The binder covers a largely helical face of phosphatidylserine decarboxylase proenzyme from Bacillales, where hydrophobic side chains lie among lysines and arginines, with a few loops alongside. The binder is a 91-residue minibinder. Every structure and outcome here is a prediction, with no affinity measurement behind it.

Target sequence: MGKKLLPGLIHRLPQNAMSRTMGKITATPFSRLAIQRYIKHYQIDTSIIEKPASEYRTLKEFFSRRLKPAARPIAPGPDTIVSPVDGTVSQLGDICEGTLIQAKGKDFSVSELLGGSEEEAKRYYGGKFITIYLSPRDYHRIHMPVTGDLSSYCYLPGRLYPVNKLGIENVDRLFARNERLVTHIKTDSLGDMALVKVGALFVGSVKVCYNTATTNIKHGRQTHEKIAGTPRYEKGSELGWFEFGSTVILLLESNELEWATGVEKGKSLLMGQALATKKA

Starting binder sequence: QRRSRSDEDIDDWLELLEKFLNNMGMTLSEFITLVAFLLMMDYDSNNFDDDSIKRFLDKAEDIYKRYAKRNGKDDDIDEVRKFFRAFRRDV

Predicted starting complex, target first:
């Protein structure tokens, strides 16, 4: 049973203005009234959140809630990459001829995703990718998939199409057209990685812990900058957050990795669980 | 259970929507943004069927019309009617 209302509508919306407006509304003290309805609607497990639901002052603060540390154990081992987020696997596989699968019949290029740099895109040819959708009900903070050094980031301006089934099934090259922040990671032995944090309709800002870079901005210009000090982050440490549900795409340079048990299209992921391991 | 969870959720969201409108004083654009947000929240979860979406849109339109009349924004009434009619064409 298909819903007809929203596919025709999404192209007509002033997506970026609406997302900025939603960011303002969810930041008001009055938005606190929505928290309990939101918990009820999504049946959110409040026993694992860092503090009681009643202590959040705004809906935006609740969207970016932290969990109790024990709620998401981090899979050990220097050869194990962990899921950077809670969510559902939308797509995964090998990067074939610089192309990523968005959905059946829709694909996009690594080059477009990374801002048009063929030199950077070529690093991932022959590697692997995984696209993870964070629904509105999910934990929205983003963690390091592996211990590594943060070399650079890239801000890419764009639209803010929805990234749920409505968007991925109806918008060509969605993830390459939406506003996004890319974090480039150098690992000791597992190859380079790119962690693409994709903005979406009604997602507030994408935030990172290593500087003041953000999305959901007016008149943003594409940038690519080194991250000061080339900081080293431990596997599982907090890297950033979405202010509402969105999508992460993780690009893996190495083809010597295999997906961990249970990592396949349509399956749920918890942050910190094994995502991929080095081939024996 | 005689009453669907979707119907109960719709009523809860409509109550909140009206509280936001009455207590914050929203422009039509801001109100429409909230309506669109609430519809998008449900899209993947299928909590709303087509009849529930139509009922939600009817009630949301009525909420804004009452607000507009109370607050001297009668000029918005024709515009809100046109906008919600466009929404319904796709359902």
């Amino acid at each position: 049973m298909g819903k007809k209302l929203l596919p025709g509508l999404i192209h007509r919306l002033p997506q970026n203005a609406m997302s900025r407006t939603m960011g303002k509304i969810t930041a008001t003290p009055f938005s606190r009234l929505a928290i309990q309805r939101y918990i009820k609607h999504y049946q959110i497990d409040t026993s694992i959140i860092e503090k009681p639901a009643s202590e959040y002052r705004t809906l935006k603060e609740f969207f970016s809630r932290r969990l109790k540390p024990a709620a998401r154990p981090i899979a050990p081992g220097p050869d194990t990459i962990v899921s950077p987020v809670d969510g559902t696997v939308s797509q995964l596989g090998d990067i074939c001829e610089g192309t990523l699968i968005q959905a059946k019949g829709k694909d996009f290029s690594v080059s477009e995703l990374l801002g048009g740099s063929e030199e950077e895109a070529k690093r991932y040819y022959g590697g692997k990718f995984i696209t993870i959708y964070l629904s509105p009900r999910d934990y929205h903070r983003i963690h390091m998939p592996v211990t590594g050094d943060l070399s650079s980031y890239c801000y890419l301006p764009g639209r803010l199409y929805p990234v749920n089934k409505l968007g991925i099934e109806n918008v060509d090259r969605l993830f390459a057209r939406n506003e996004r922040l890319v974090t480039h990671i150098k690992t000791d032995s597992l190859g380079d990685m790119a962690l693409v944090k994709v903005g979406a309709l009604f997602v507030g800002s994408v935030k990172v812990c290593y500087n003041t870079a953000t999305t959901n901005i007016k008149h943003g210009r594409q940038t690519h900058e080194k991250i000061a000090g080339t900081p080293r982050y431990e596997k599982g440490s907090e890297l950033g957050w979405f202010e509402f549900g969105s999508t992460v795409i993780l690009l893996l340079e190495s083809n010597e990795l295999e997906w961990a048990t249970g990592v396949e299209k349509g399956k749920s992921l918890l942050m910190g669980q094994a995502l991929a391991t080095k081939k024996a | 259970q005689r009453r669907s969870r979707s119907d109960e959720d719709i009523d809860d969201w409509l109550e909140l929507l009206e509280k936001f409108l009455n207590n914050m004083g929203m422009t039509l654009s801001e109100f429409i943004t909230l309506v669109a947000f609430l519809l998008m929240m449900d899209y993947d979860s299928n909590n709303f069927d087509d009849d529930s979406i139509k009922r939600f849109l009817d009630k949301a339109e009525d909420i804004y019309k009452r607000y507009a009349k109370r607050n001297g924004k009668d000029d918005d009434i024709d515009e809100v009617r046109k906008f919600f009619r466009a929404f319904r064409r796709d359902v």

Each trial edits the incumbent, the best binder so far, and is compared with it.

## Trial 1: The chain end

What does Val91Ile do? The binder's last residue, Val91, rests against target Leu5.

Predicted affinity is about the same, and the incumbent stays. Isoleucine meets the same leucine, so its extra carbon seems to add little.

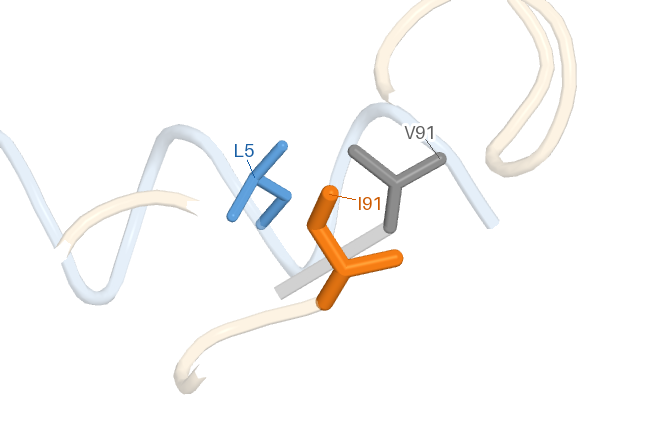
Val91Ile beside target Leu5, with the old side chain gray, the new one orange and target residues blue. Only one of the repeated predictions is pictured each time, with dashes for its possible hydrogen bonds; the text counts only contacts that most of the models share.

## Trial 2: Helices 1 and 2

How do Glu8Gln, Ile32Trp and Met40Tyr fare together? Glu8 has no stable partner, Ile32 grazes target Met18, and Met40 lies against target Pro162, Leu166 and Phe202.

The modelled interaction is essentially unchanged, and the edits are dropped. Gln8 and Trp32 remain peripheral, while Tyr40 trades target Leu166 for Asn164 and Phe244. This patch apparently accommodates either large side chain.

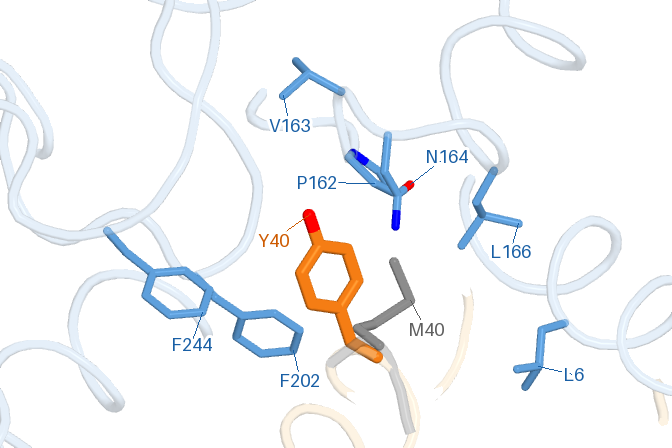
Met40Tyr near target Pro162, Asn164, Leu166, Phe202 and Phe244.

## Trial 3: The hydrophobic middle

What follows from Phe20Val, Thr33Val and Met41Phe? On the target, Phe20 contacts Ile25, Phe30 and Ser31; Thr33 contacts Met18, Thr21 and Met22; and Met41 contacts Tyr38 and Tyr42.

This variant underperforms badly in silico and is discarded. Val33 keeps its partners and Phe41 adds target Phe244, but Val20 loses steady contact. Shrinking position 20 is a plausible cause, though it is not tested alone.

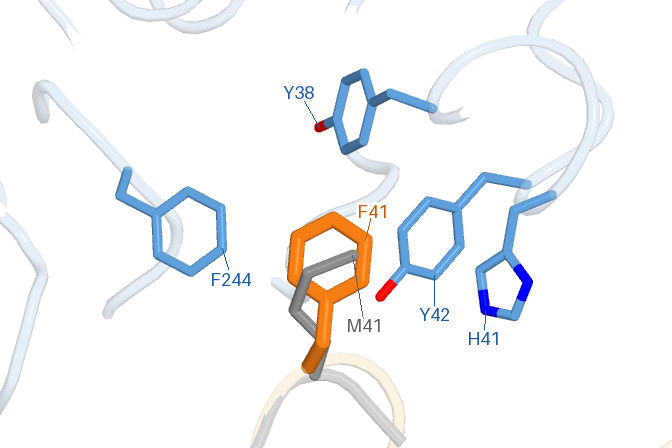
Met41Phe among target Tyr38, His41, Tyr42 and Phe244.

## Trial 4: Helices 1 and 4

What happens with Trp13Asp, Asn23Ile and Asp90Tyr? Trp13 lies against target Arg37 and Tyr38, Asn23 meets target Phe30, and Asp90 skims the target's first helix.

Predicted affinity is far lower, so the incumbent stands. The variant cannot be placed reliably, leaving no contacts to interpret. Exchanging a broad aromatic ring for a small charged group at position 13 could be costly, but that is conjecture.

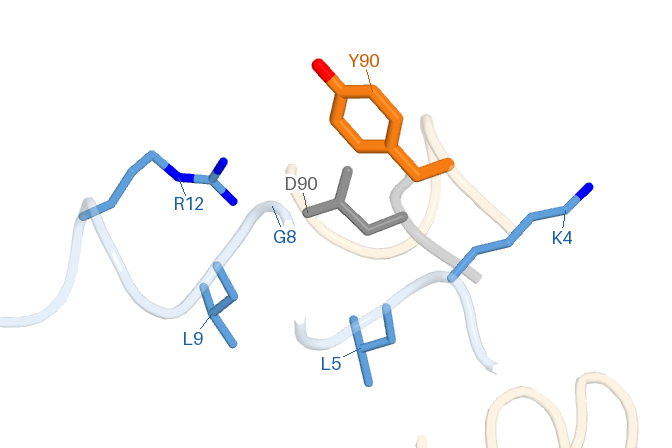
Asp90Tyr near target Lys4, Leu5, Gly8, Leu9 and Arg12, with the variant laid onto the earlier design's pose.

## Trial 5: Related side chains

What comes of Phe20Tyr, Glu30Asp and Asp42Glu? Phe20 sits against target Ile25, Phe30 and Ser31, Glu30 touches target Thr21, and Asp42 brushes target His41.

The variant performs about equally in silico and is not kept. Tyr20 retains target Ile25 and Phe30 and hydrogen-bonds to Thr28, while both acids keep their neighbours. Preserving the ring and the charges probably preserves the fit.

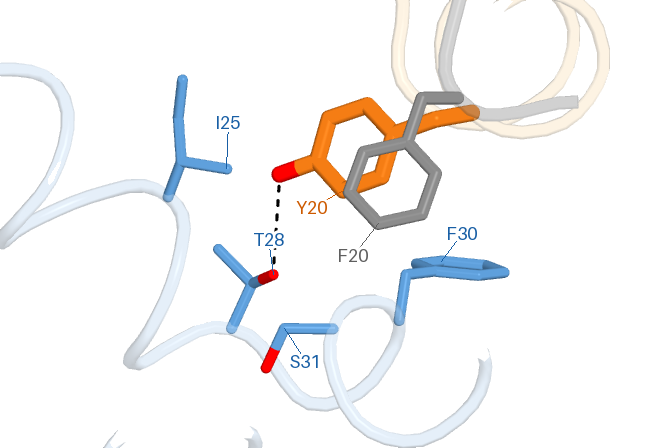
Phe20Tyr with target Ile25, Thr28, Phe30 and Ser31.

## Trial 6: Polar positions

How does the binder respond to Asn23Arg, Asp42Val and Asn47Gly? Asn23 contacts target Phe30, while Asp42 and Asn47 only graze target His41.

The edits are predicted to impair binding severely and are rejected. No dependable pose emerges, so contacts cannot explain why. Adding an arginine and removing an acid may suit this basic surface poorly.

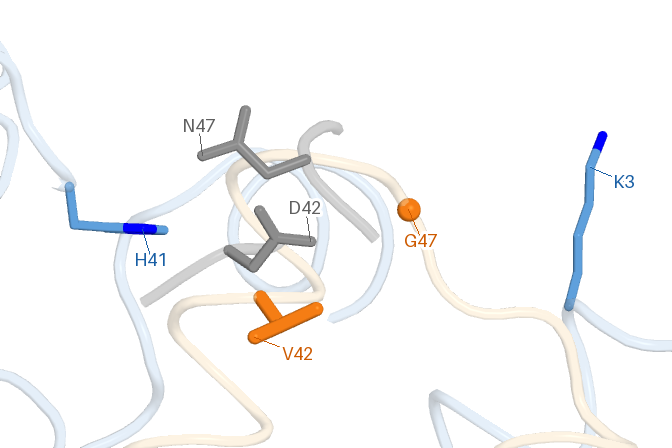
Asp42Val and Asn47Gly near target Lys3 and His41.

## Trial 7: Scattered sites

What is the effect of Met26Leu, Ser45Thr and Asp90Tyr? Met26 touches target Ile25, Ser45 lightly meets target His41, and Asp90 skims target Lys4, Leu5, Gly8, Leu9 and Arg12.

Predicted affinity is higher, and all three edits enter the incumbent. Leu26 has no lasting contact. Thr45 hydrogen-bonds to target His41 and nestles against it and Tyr42. Tyr90 lies against target Lys3 and Leu6, with a backbone hydrogen bond to Lys3.

Firmer contact at positions 45 and 90 probably helps, though the credit cannot be divided. Tyr90 is evidently tolerable here, which shifts suspicion in trial 4 toward the other edits.

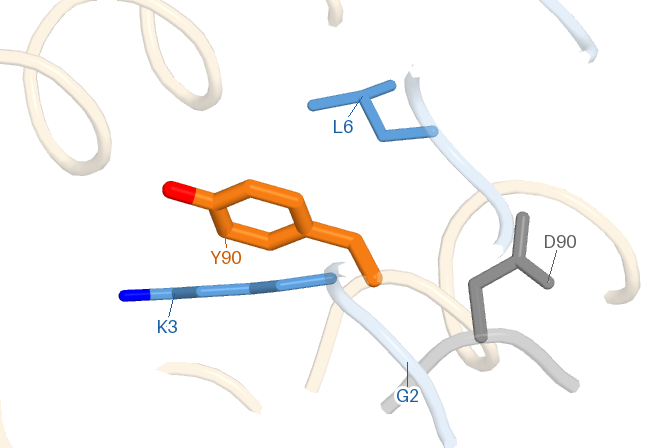
Asp90Tyr near target Gly2, Lys3 and Leu6, with the old binder laid onto the new pose.

## Trial 8: The chain end again

How does Val91Ile behave in this background? Val91 now just brushes target Gly2.

Predicted binding hardly moves, and valine stays. Ile91 makes only glancing contact with target Met1, Gly2 and Leu5, probably too little to matter.

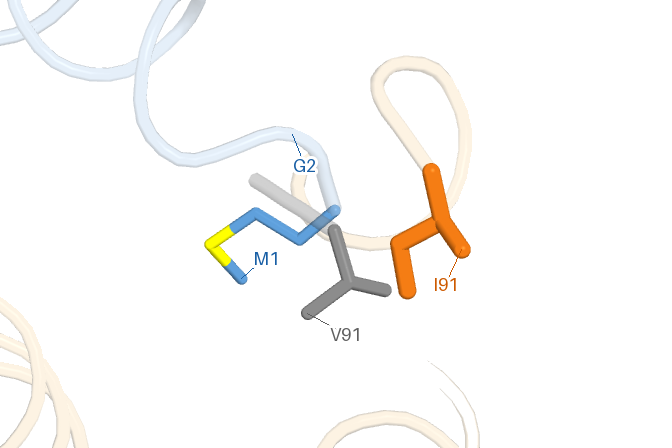
Val91Ile near target Met1 and Gly2, with the old binder laid onto the new pose.

## Trial 9: The end of helix 1

What does Met24Val change? Met24 reaches target Thr28 and Phe30.

The modelled interaction is about as strong as before, and the edit is left behind. Val24 keeps only target Phe30, suggesting that reaching Thr28 is dispensable.

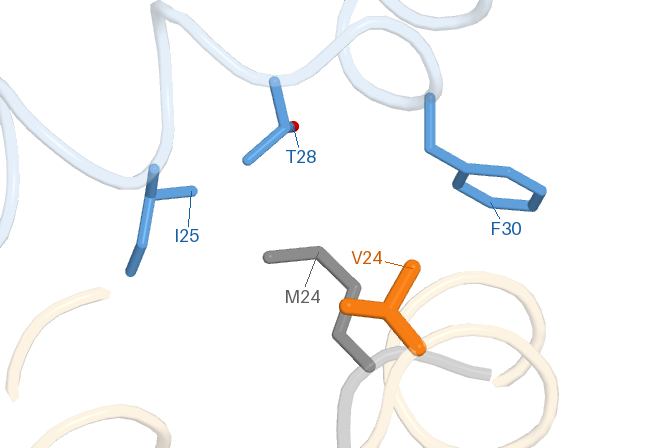
Met24Val beside target Ile25, Thr28 and Phe30.

## Trial 10: Polar contacts

Where do Lys19Thr, Asp44Gln and Thr45Leu lead? Lys19 lies along target Phe30, Asp44 hydrogen-bonds to target Asn164, and Thr45 hydrogen-bonds to target His41.

The set is predicted to destabilize the complex and is dropped. Thr19 merely grazes target Leu33, and Gln44 bonds to target Tyr133 instead. Leu45 still touches target His41 and Tyr42 but has no hydroxyl to bond with. Any of these shifts could contribute, although the Thr45 bond also disappears in trial 8 without apparent cost.

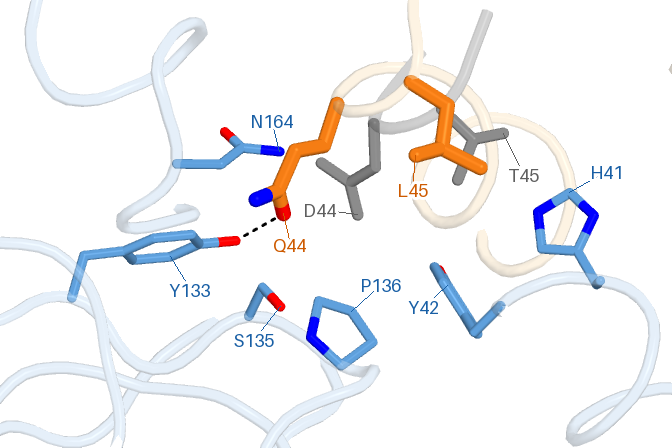
Asp44Gln and Thr45Leu among target His41, Tyr42, Tyr133, Pro136 and Asn164.

## Trial 11: Along helix 1

What results from Asp9Gln, Leu16Pro and Phe20Leu? Asp9 forms a salt bridge with target Lys40. Leu16 contacts target Leu33, Ala34 and Arg37, and Phe20 contacts target Ile25, Phe30 and Ser31.

The modelled interaction gets much weaker, and the incumbent remains. Gln9 loses the bridge, Pro16 keeps only target Arg37, and Leu20 only target Phe30. Lost hydrophobic contact and proline's tendency to disrupt helices are likelier causes than the bridge, which also vanishes in neutral trials.

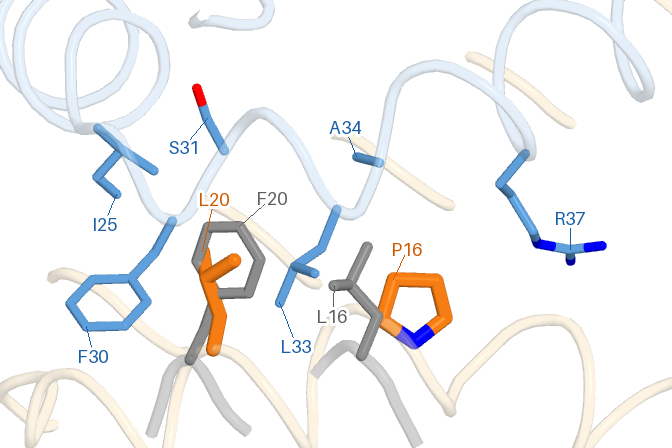
Phe20Leu and Leu16Pro facing target Ile25, Phe30, Ser31, Leu33, Ala34 and Arg37.

## Trial 12: Position 41

What difference does Met41Ile make? Met41 lies among target Tyr38, His41 and Tyr42, with a backbone hydrogen bond to His41.

In silico the two designs are roughly level, so methionine stays. Ile41 retains only target Tyr42. Contacts gained elsewhere, including binder Phe87 with target Leu9, may compensate.

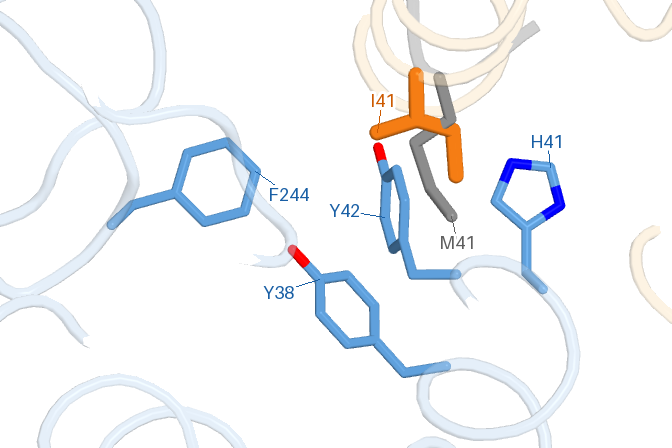
Met41Ile beside target Tyr38, His41, Tyr42 and Phe244.

## Trial 13: Early in helix 2

What does Ser29Phe do? Ser29 makes no consistent contact with the target.

The edit is predicted to improve binding and joins the incumbent. Phe29 settles against target Pro14, Ala17 and Met18. This edit stands alone, and its ring probably helps by covering nonpolar surface beyond serine's reach. The gain comes even though binder Arg89 now lies near the like-charged target Arg12.

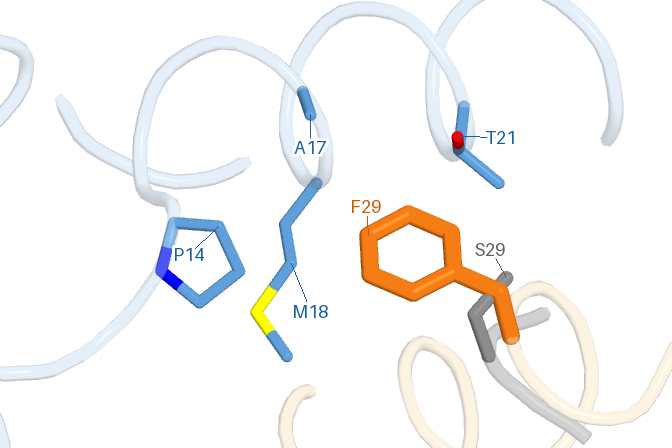
Ser29Phe with target Pro14, Ala17, Met18 and Thr21.

## Trial 14: A polar chain end

How does Val91Ser compare? Val91 now shares a backbone hydrogen bond with target Gly2.

Predicted affinity holds steady, and the edit is not adopted. Ser91 keeps the bond, which involves no side-chain atoms.

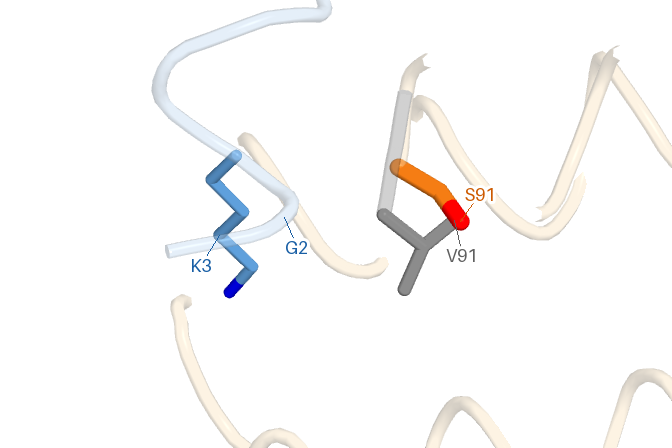
Val91Ser near target Gly2 and Lys3.

## Trial 15: The loop after helix 2

What follows from Asn46Gln? Asn46 hydrogen-bonds to target Lys3.

The predicted stability of the complex is much the same, and asparagine stays. The longer Gln46 only brushes that lysine, so the bond seems to contribute little.

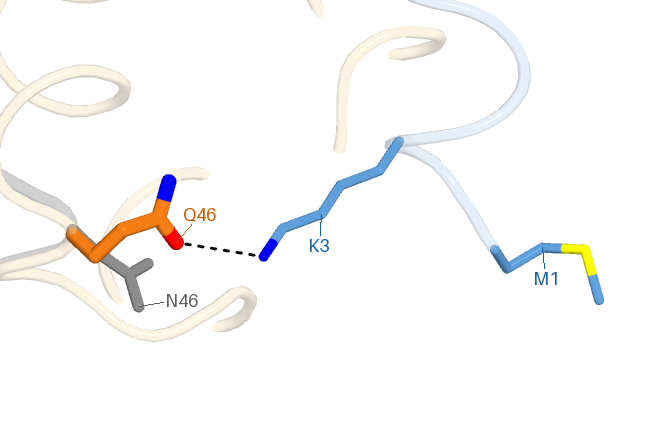
Asn46Gln near target Met1 and Lys3.

## The overall best

The best design comes from trial 13 and carries Met26Leu, Ser29Phe, Ser45Thr and Asp90Tyr. It far outperforms the start in silico, and its interface is predicted with confidence.

Final binder sequence: QRRSRSDEDIDDWLELLEKFLNNMGLTLFEFITLVAFLLMMDYDTNNFDDDSIKRFLDKAEDIYKRYAKRNGKDDDIDEVRKFFRAFRRYV

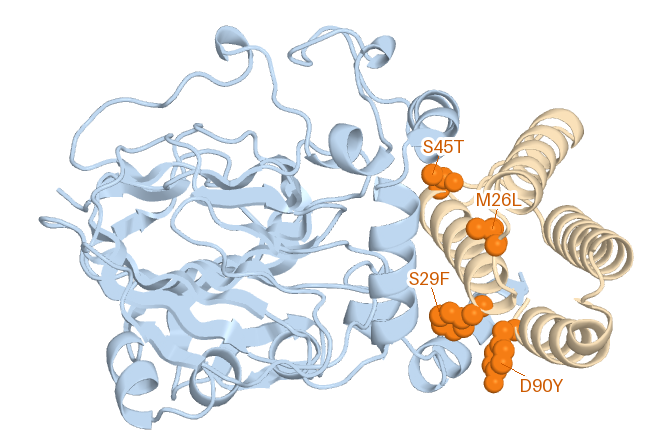
The final complex, with the target pale blue, the binder pale orange and side chains that differ from the start as orange spheres.

## What this target wants

The predictions favor broad hydrophobic coverage. The clearest lesson is phenylalanine at binder position 29, against target Pro14, Ala17 and Met18. Binder Trp13, Leu16 and an aromatic ring at 20 cover the target from Ile25 to His41. Binder Thr33, Leu34 and Phe37, the last two never edited, gather around target Met22, and a large side chain at 40 meets target Pro162 and Phe202.

The predictions also favor, as part of a group, threonine at 45 beside target His41 and tyrosine at 90 along the target's first helix. Binder positions 24, 41, 46 and 91 accept the single edits tried without predicted gain.

They argue against proline at 16, smaller aliphatic residues at 20 and aspartate at 13, and suggest caution in replacing Asn23 or removing the acids at 42 and 44. Each warning rests on combined edits, so none is pinned to one residue.